The target is a putative reductase from Roseobacteraceae.

Target sequence: MTIVYGLKNCDTCRKAMKSLGEVDFVDVRNTGVPEEILNSAYEQFQDSLVNKRSTTWRNLGEDEREEAPISLLMRHPTLMKRPLIEQDGKFFLGWTKEIEAELT

Starting nanobody, with residues numbered sequentially along the chain: QVQLVESGGGLVQAGGSLRLSCAASGFTVSNRYAAWYRQAPGKEREWVAAIRPSGGTTKYADSVKGRFTISRDNAKNTVYLQMNSLKPEDTAVYYCYVIYRQGYWGQGTQVTVSA

The predicted pose of the binder on its target:
């Protein structure tokens, strides 16, 4: 069972889903990422989970940028790097040749 | 069409128990991510418990650990939240959330815990 957390208009997310085939997809803008998924992903990826190149990051106030990462990601789900992929209880972040080789 | 219908809420005294049910139709809940959230008046919706796909690993918010249990019954296509040792602070509308191709929310069931 594979779940992809991302955005419908994200090219990397679309590429991942095309290669993975039939998967469940969570549009993080619409429903956010479940808190326990964020906690588990943060344990593995740490600060790498936060996309500081996003428009959302650039629009944050300076005080918001200093918040703890999980609190920030819960209020601003589009700050999470994408796709976040869960397969068989394991997490993968992004879509690289290495990730594709392992998941397909 | 996909539907999630919560039931089992009600009024209960502190220290009591309730079991919430989330009946799914239009798909099967087996091997799906499912969770319970709650929203108290004037507060943001908060995550309570989750059961993951494959293997059924469960996770709980700190405020409910040891008191609440999430489970599912694949034969009845239903996700449950067993709530024990209820406190007034548990008063909220409880929502079921399931991922099947996308995330779906139920309509919610009210739980009221009196002192």
């Amino acid at each position: 069972m594979t779940i992809v957390y991302g955005l419908k208009n994200c090219d990397t997310c679309r590429k991942a889903m095309k290669s993975l085939g039939e998967v469940d997809f969570v549009d993080v803008r619409n429903t956010g990422v479940p808190e326990e998924i964020l906690n588990s992903a943060y344990e593995q990826f740490q600060d790498s989970l936060v996309n500081k190149r996003s428009t959302t990051w650039r629009n944050l106030g300076e005080d918001e940028r200093e918040e703890a990462p999980i609190s920030l990601l819960m209020r601003h789900p589009t700050l999470m790097k994408r796709p976040l992929i869960e397969q068989d209880g394991k997490f993968f972040l992004g879509w690289t040749k290495e990730i594709e080789a392992e998941l397909t | 069409q996909v539907q999630l219908v919560e039931s089992g809420g009600g009024l209960v005294q502190a220290g009591g128990s309730l079991r919430l049910s989330c009946a799914a139709s239009g798909f099967t809940v087996s091997n799906r991510y499912a969770a319970w959230y709650r929203q108290a008046p004037g507060k943001e919706r908060e995550w309570v418990a989750a059961i993951r796909p494959s293997g059924g690993t469960t996770k709980y918010a700190d405020s409910v650990k040891g008191r609440f249990t999430i489970s599912r019954d694949n034969a009845k296509n239903t996700v449950y939240l067993q709530m024990n040792s209820l406190k007034p602070e548990d008063t909220a509308v409880y929502y079921c959330y399931v991922i099947y191709r996308q995330g779906y929310w139920g309509q919610g069931t009210q739980v009221t815990v009196s002192a």

All structures here were computed rather than measured, so every effect on binding is a prediction.

## Step 1: N31K

Predicted binding strength for the N31K variant was level with that of the starting design. Asn31, in the binder's CDR1, only grazed the target's Met1, and lysine did the same. The longer, charged side chain found no new partner and was not kept.

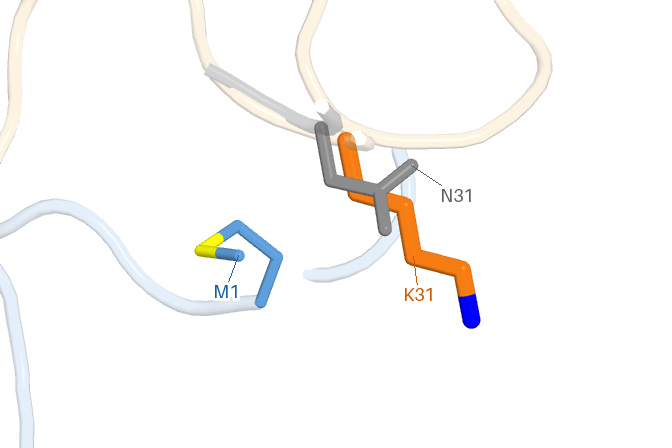
N31K beside the target's Met1, with the old side chain gray, the new one orange and target residues blue. Here and below, any dashes link polar atoms that lie close in one sampled model; the discussion ignores those that don't recur across predictions.

## Step 2: R52N

The R52N variant was predicted to bind far less tightly than the starting design. Arg52, in CDR2, had formed a salt bridge with Glu36 and a hydrogen bond with Ser40, both on a target helix. Asparagine, short and neutral, probably could not replace these interactions, and no reliable pose emerged.

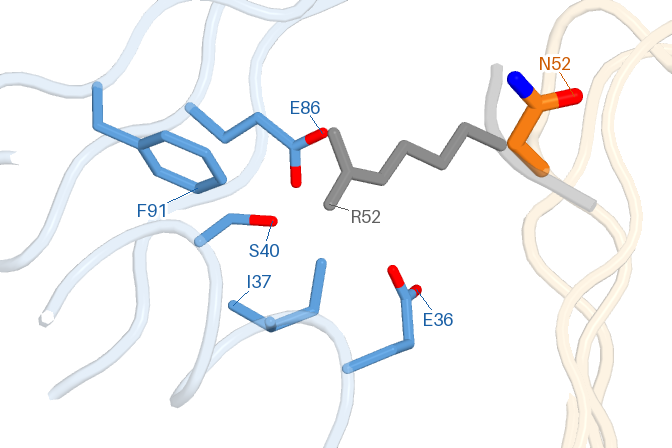
R52N near the target's Glu36, Ile37 and Ser40.

## Step 3: Y33L/I99K/R101V

Y33L/I99K/R101V counted as a heavy loss in predicted binding, with no dependable pose. The binder's Tyr33 had packed against the target's Pro34, Glu36 and Ile37 and hydrogen-bonded to Glu36. In CDR3, Ile99 had rested on the target's Ile3, Asp24 and Val26, while Arg101 made backbone hydrogen bonds to Asp24 and Phe25. Losing the tyrosine hydroxyl or putting a charge on a largely nonpolar patch could each have hurt, but the substitutions could not be judged separately.

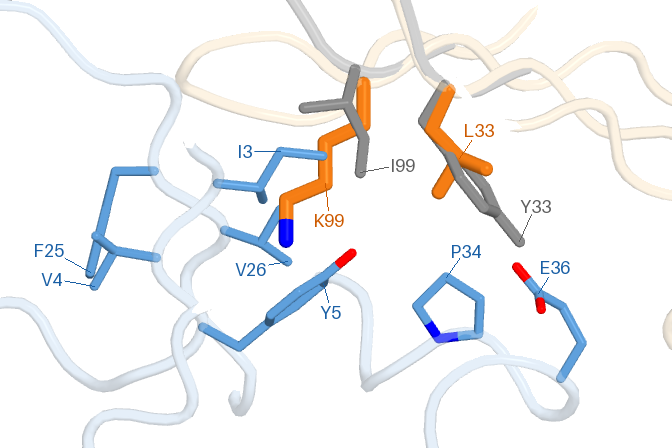
Y33L and I99K laid onto the earlier design's pose, near the target's Ile3, Val26, Pro34 and Glu36.

## Step 4: S30R

According to the structural model, S30R left binding essentially unaffected. Neither serine nor arginine at this CDR1 position touched the target consistently. The binder's Trp105 gained a contact with the target's Thr31, without evident benefit, and the starting design remained the best so far.

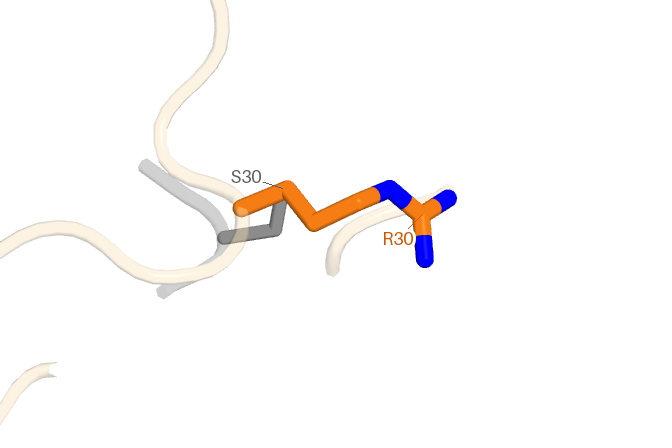
S30R, with no target residue close enough to be drawn.

## Step 5: N31K/S54V/G103A

Against the target, the N31K/S54V/G103A variant was predicted to perform better than the starting design. Lys31 again just brushed the target's Met1. In CDR2, Val54 packed against the target's loop residue Asp88, and in CDR3, Ala103 packed against its helical Thr31, where serine and glycine had made only glancing contact. Since N31K alone had been neutral, the added nonpolar bulk at 54, 103 or both was the likelier cause. All three substitutions were carried forward.

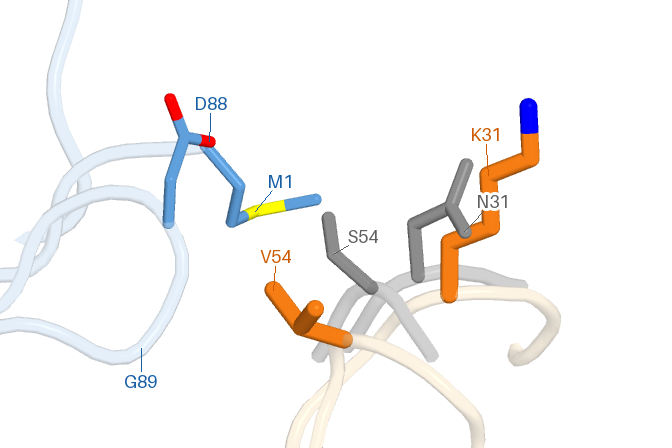
S54V and N31K with the target's Met1, Asp88 and Gly89.

## Step 6: I99V

Where I99V was made, the binder's predicted affinity slipped. Valine, one carbon shorter than isoleucine, still lay against the target's strand residues Asp24 and Val26 but no longer reached Ile3. The binder's Tyr33, Tyr97 and Arg101 picked up contacts with the target's Ile3, Thr31 and Glu22, respectively, yet these apparently did not make up for the poorer fit.

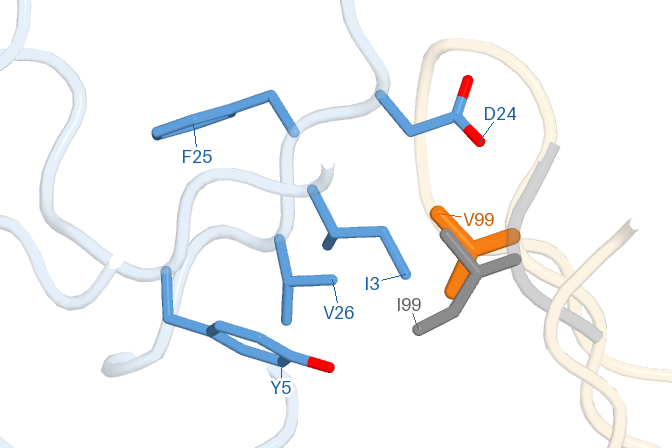
I99V against the target's Ile3, Asp24 and Val26.

## Step 7: Y33L/K59R/I99F

Computed binding strength for the Y33L/K59R/I99F variant was far lower than for the best design so far, and its placement was uncertain. Tyr33 and CDR2's Lys59 had both contacted the target's Glu36. Leucine could not supply the tyrosine's hydrogen bond, and phenylalanine may have crowded the site Ile99 had filled. K59R preserved the charge, but its own effect remained unknown.

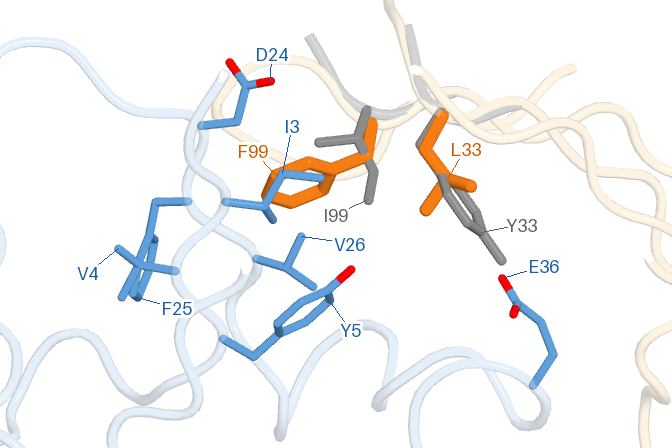
I99F and Y33L laid onto the earlier design's pose, near the target's Ile3, Val26 and Glu36.

## Step 8: G56D

The G56D variant was predicted to bind more tightly than the best design so far and was carried forward. Neither glycine nor aspartate at this CDR2 position made steady contact with the target, so direct contacts did not explain the gain. The binder's Ile99 now also packed against the target's Tyr5, perhaps reflecting a small shift in pose.

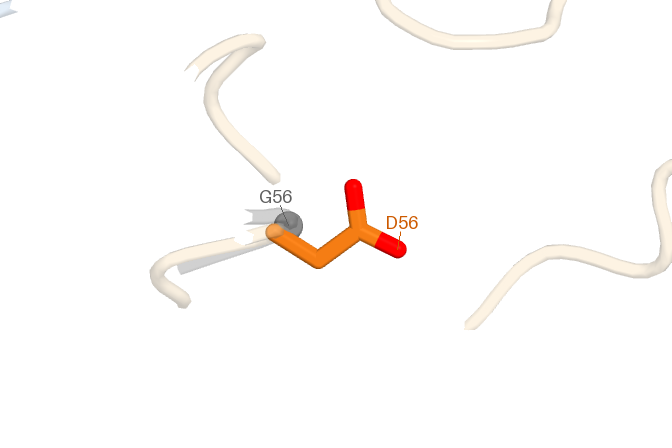
G56D, with no target residue near enough to be shown.

## Step 9: Y33I/Y97F/A103T

Y33I/Y97F/A103T amounted to a large setback in predicted binding, leaving no credible pose. Isoleucine removed the ring and hydroxyl that Tyr33 had presented to the target's Glu36. CDR3's Tyr97, previously against the target's Pro34, also lost its hydroxyl, and threonine added bulk where Ala103 had met the target's Thr31. Tyr33 was again a suspect, though never changed alone.

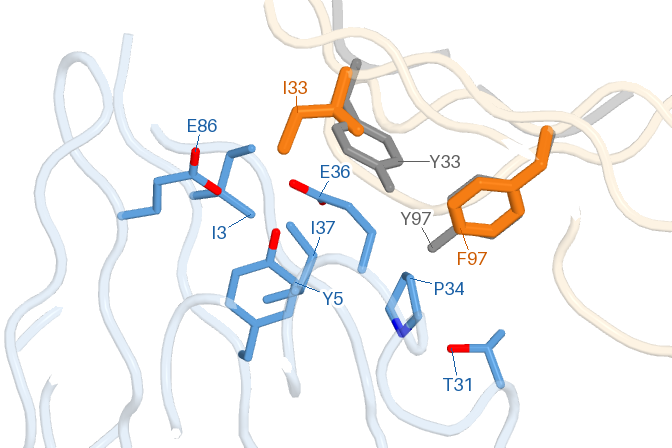
Y33I and Y97F near the target's Pro34, Glu36 and Ile37.

## Step 10: K59N

In the model, K59N decreased binding to the target. Like lysine, asparagine packed against the target's Glu36, and it even added a hydrogen bond to it. However, the binder's Tyr33 stopped packing on that glutamate, and a positive charge beside it was gone. These losses plausibly outweighed the new bond.

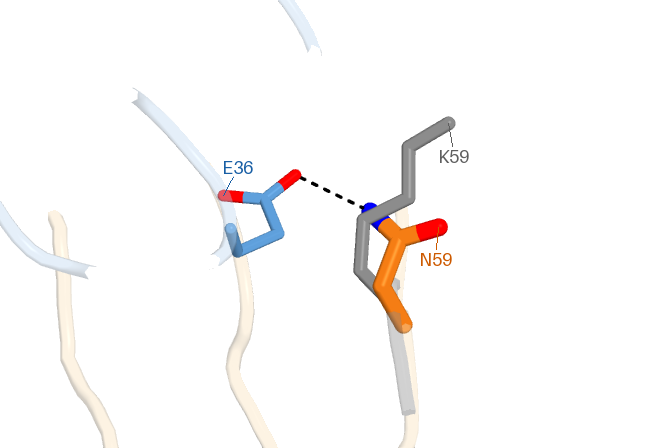
K59N beside the target's Glu36.

## Step 11: A50G/R52S/Y100L

The A50G/R52S/Y100L variant was predicted to perform far worse than the best design so far and had no well-defined pose. Glycine removed the methyl group that CDR2's Ala50 had set against the target's Glu36, and serine lacked the reach and charge of Arg52. CDR3's Tyr100 had only skimmed the target's Asp24. Given step 2, losing Arg52 may have sufficed, though this was not isolated here.

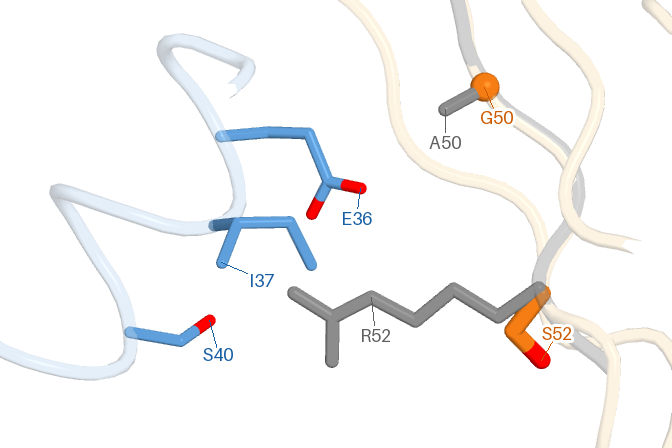
R52S and A50G laid onto the earlier design's pose, near the target's Glu36, Ile37 and Ser40.

## Step 12: R52K

With R52K, predicted affinity fell sharply. Lysine kept the salt bridge to the target's Glu36 but lost the hydrogen bond to Ser40. Charge alone therefore seemed insufficient: arginine's broad guanidinium group could engage both helix residues at once, which lysine's single amino group apparently could not.

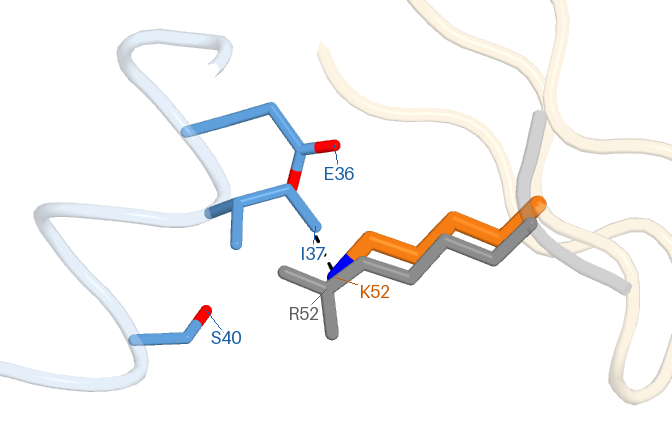
R52K facing the target's Glu36, Ile37 and Ser40.

## Step 13: R101Y

Predicted binding strength for the R101Y variant was far below that of the best design so far. Tyrosine retained the backbone hydrogen bonds to the target's Asp24 and Phe25 and added a hydrogen bond to Glu22, while the binder's Ile99 lost touch with the target's Tyr5. Removing a positive charge near acidic residues, or introducing a rigid ring, may have been responsible.

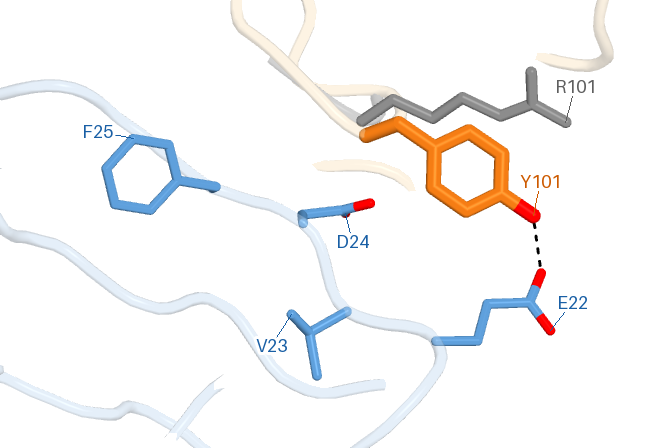
R101Y alongside the target's Glu22, Asp24 and Phe25.

## Step 14: K31R

The K31R variant was predicted to bind about as tightly as the best design so far. Arginine, like lysine and asparagine before it, scarcely met the target's Met1. This peripheral position seemed indifferent among the three, and Lys31 stayed.

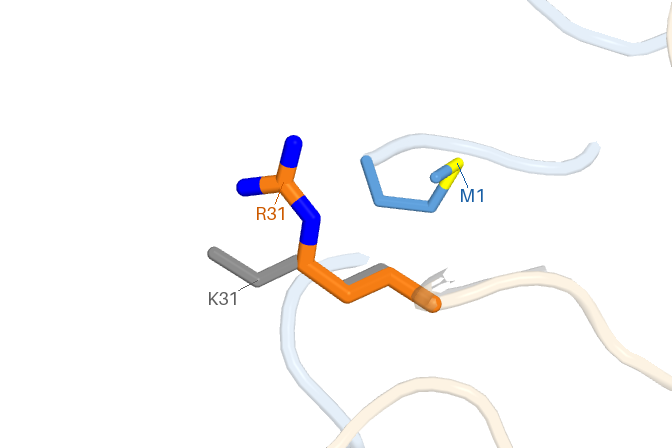
K31R beside the target's Met1.

## Step 15: R52Y/I99L/Y100F

R52Y/I99L/Y100F registered as a severe loss in predicted binding, with no trustworthy pose. Tyrosine could not reproduce Arg52's salt bridge to the target's Glu36. Leucine changed the branching of Ile99, which had fitted against the target's Ile3, Tyr5, Asp24 and Val26, and Y100F altered a marginal contact with Asp24. Losing Arg52 was a likely contributor, leaving the other substitutions unresolved.

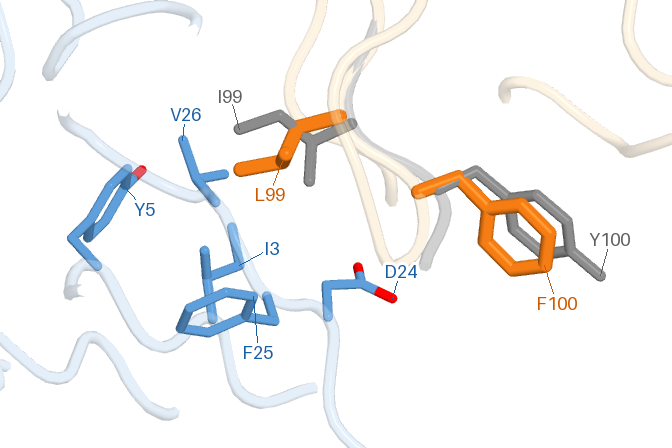
I99L and Y100F laid onto the earlier design's pose, near the target's Ile3, Tyr5, Asp24 and Val26.

## Step 16: I99S

According to the model, I99S greatly decreased binding, and no convincing pose remained. Small, polar serine presumably could not cover the patch around the target's Ile3, Tyr5 and Val26 as isoleucine had. Together with valine's milder penalty, this suggested a need for sufficient hydrophobic bulk.

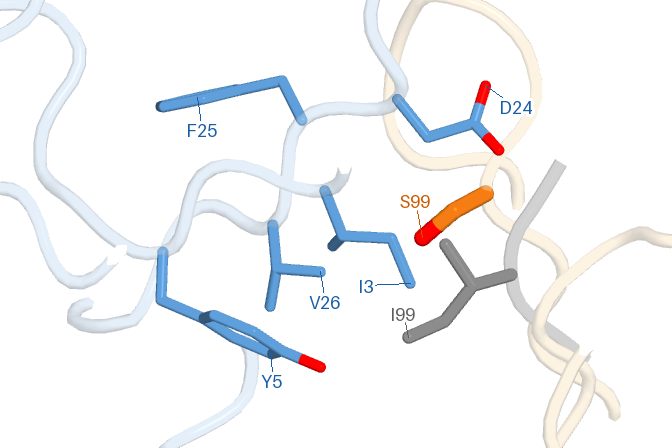
I99S near the target's Ile3, Tyr5, Asp24 and Val26.

## Step 17: R101K

The R101K variant was predicted to perform on par with the best design so far and was not adopted. Lysine preserved the backbone hydrogen bonds to the target's Asp24 and Phe25. Since tyrosine had kept them too yet fared badly, a flexible, positive side chain seemed to matter here.

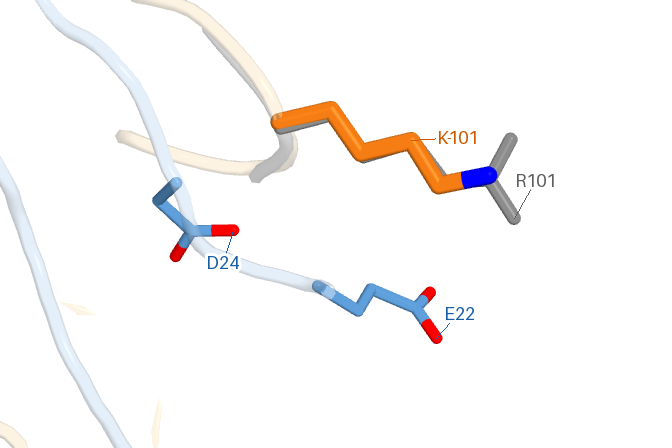
R101K near the target's Glu22 and Asp24.

## The design and its target

The best design overall came from step 8 and carried N31K/S54V/G56D/G103A. It was predicted to bind far better than the starting design, with moderate confidence in the modelled interface.

Final sequence: QVQLVESGGGLVQAGGSLRLSCAASGFTVSKRYAAWYRQAPGKEREWVAAIRPVGDTTKYADSVKGRFTISRDNAKNTVYLQMNSLKPEDTAVYYCYVIYRQAYWGQGTQVTVSA

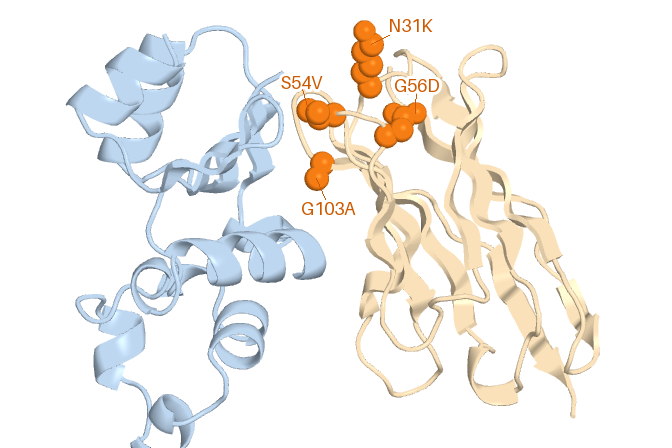
The whole final complex, with the target pale blue, the binder pale orange and side chains that differ from the start as orange spheres.

At the target's helix, the predictions favored arginine at binder position 52, spanning Glu36 and Ser40, and lysine over asparagine at 59. The binder's Tyr33, Trp47 and Ala50 also surrounded Glu36. Tyr33 appeared worth keeping, although it was only replaced in combinations.

At the target's strands, they favored isoleucine at binder position 99, against Ile3, Tyr5 and Val26, and arginine or lysine at 101, whose backbone paired with Asp24 and Phe25. The binder's Arg32, never varied, formed a salt bridge with Asp24.

Around the edges, they favored small nonpolar side chains at binder positions 54 and 103, tested only together, and aspartate at 56, for unclear reasons. Positions 30 and 31 tolerated the substitutions tried. The predictions argued against replacing Arg52, even with lysine, shrinking Ile99, or trading the positive charge at 59 or 101 for a neutral side chain, even one that added a hydrogen bond.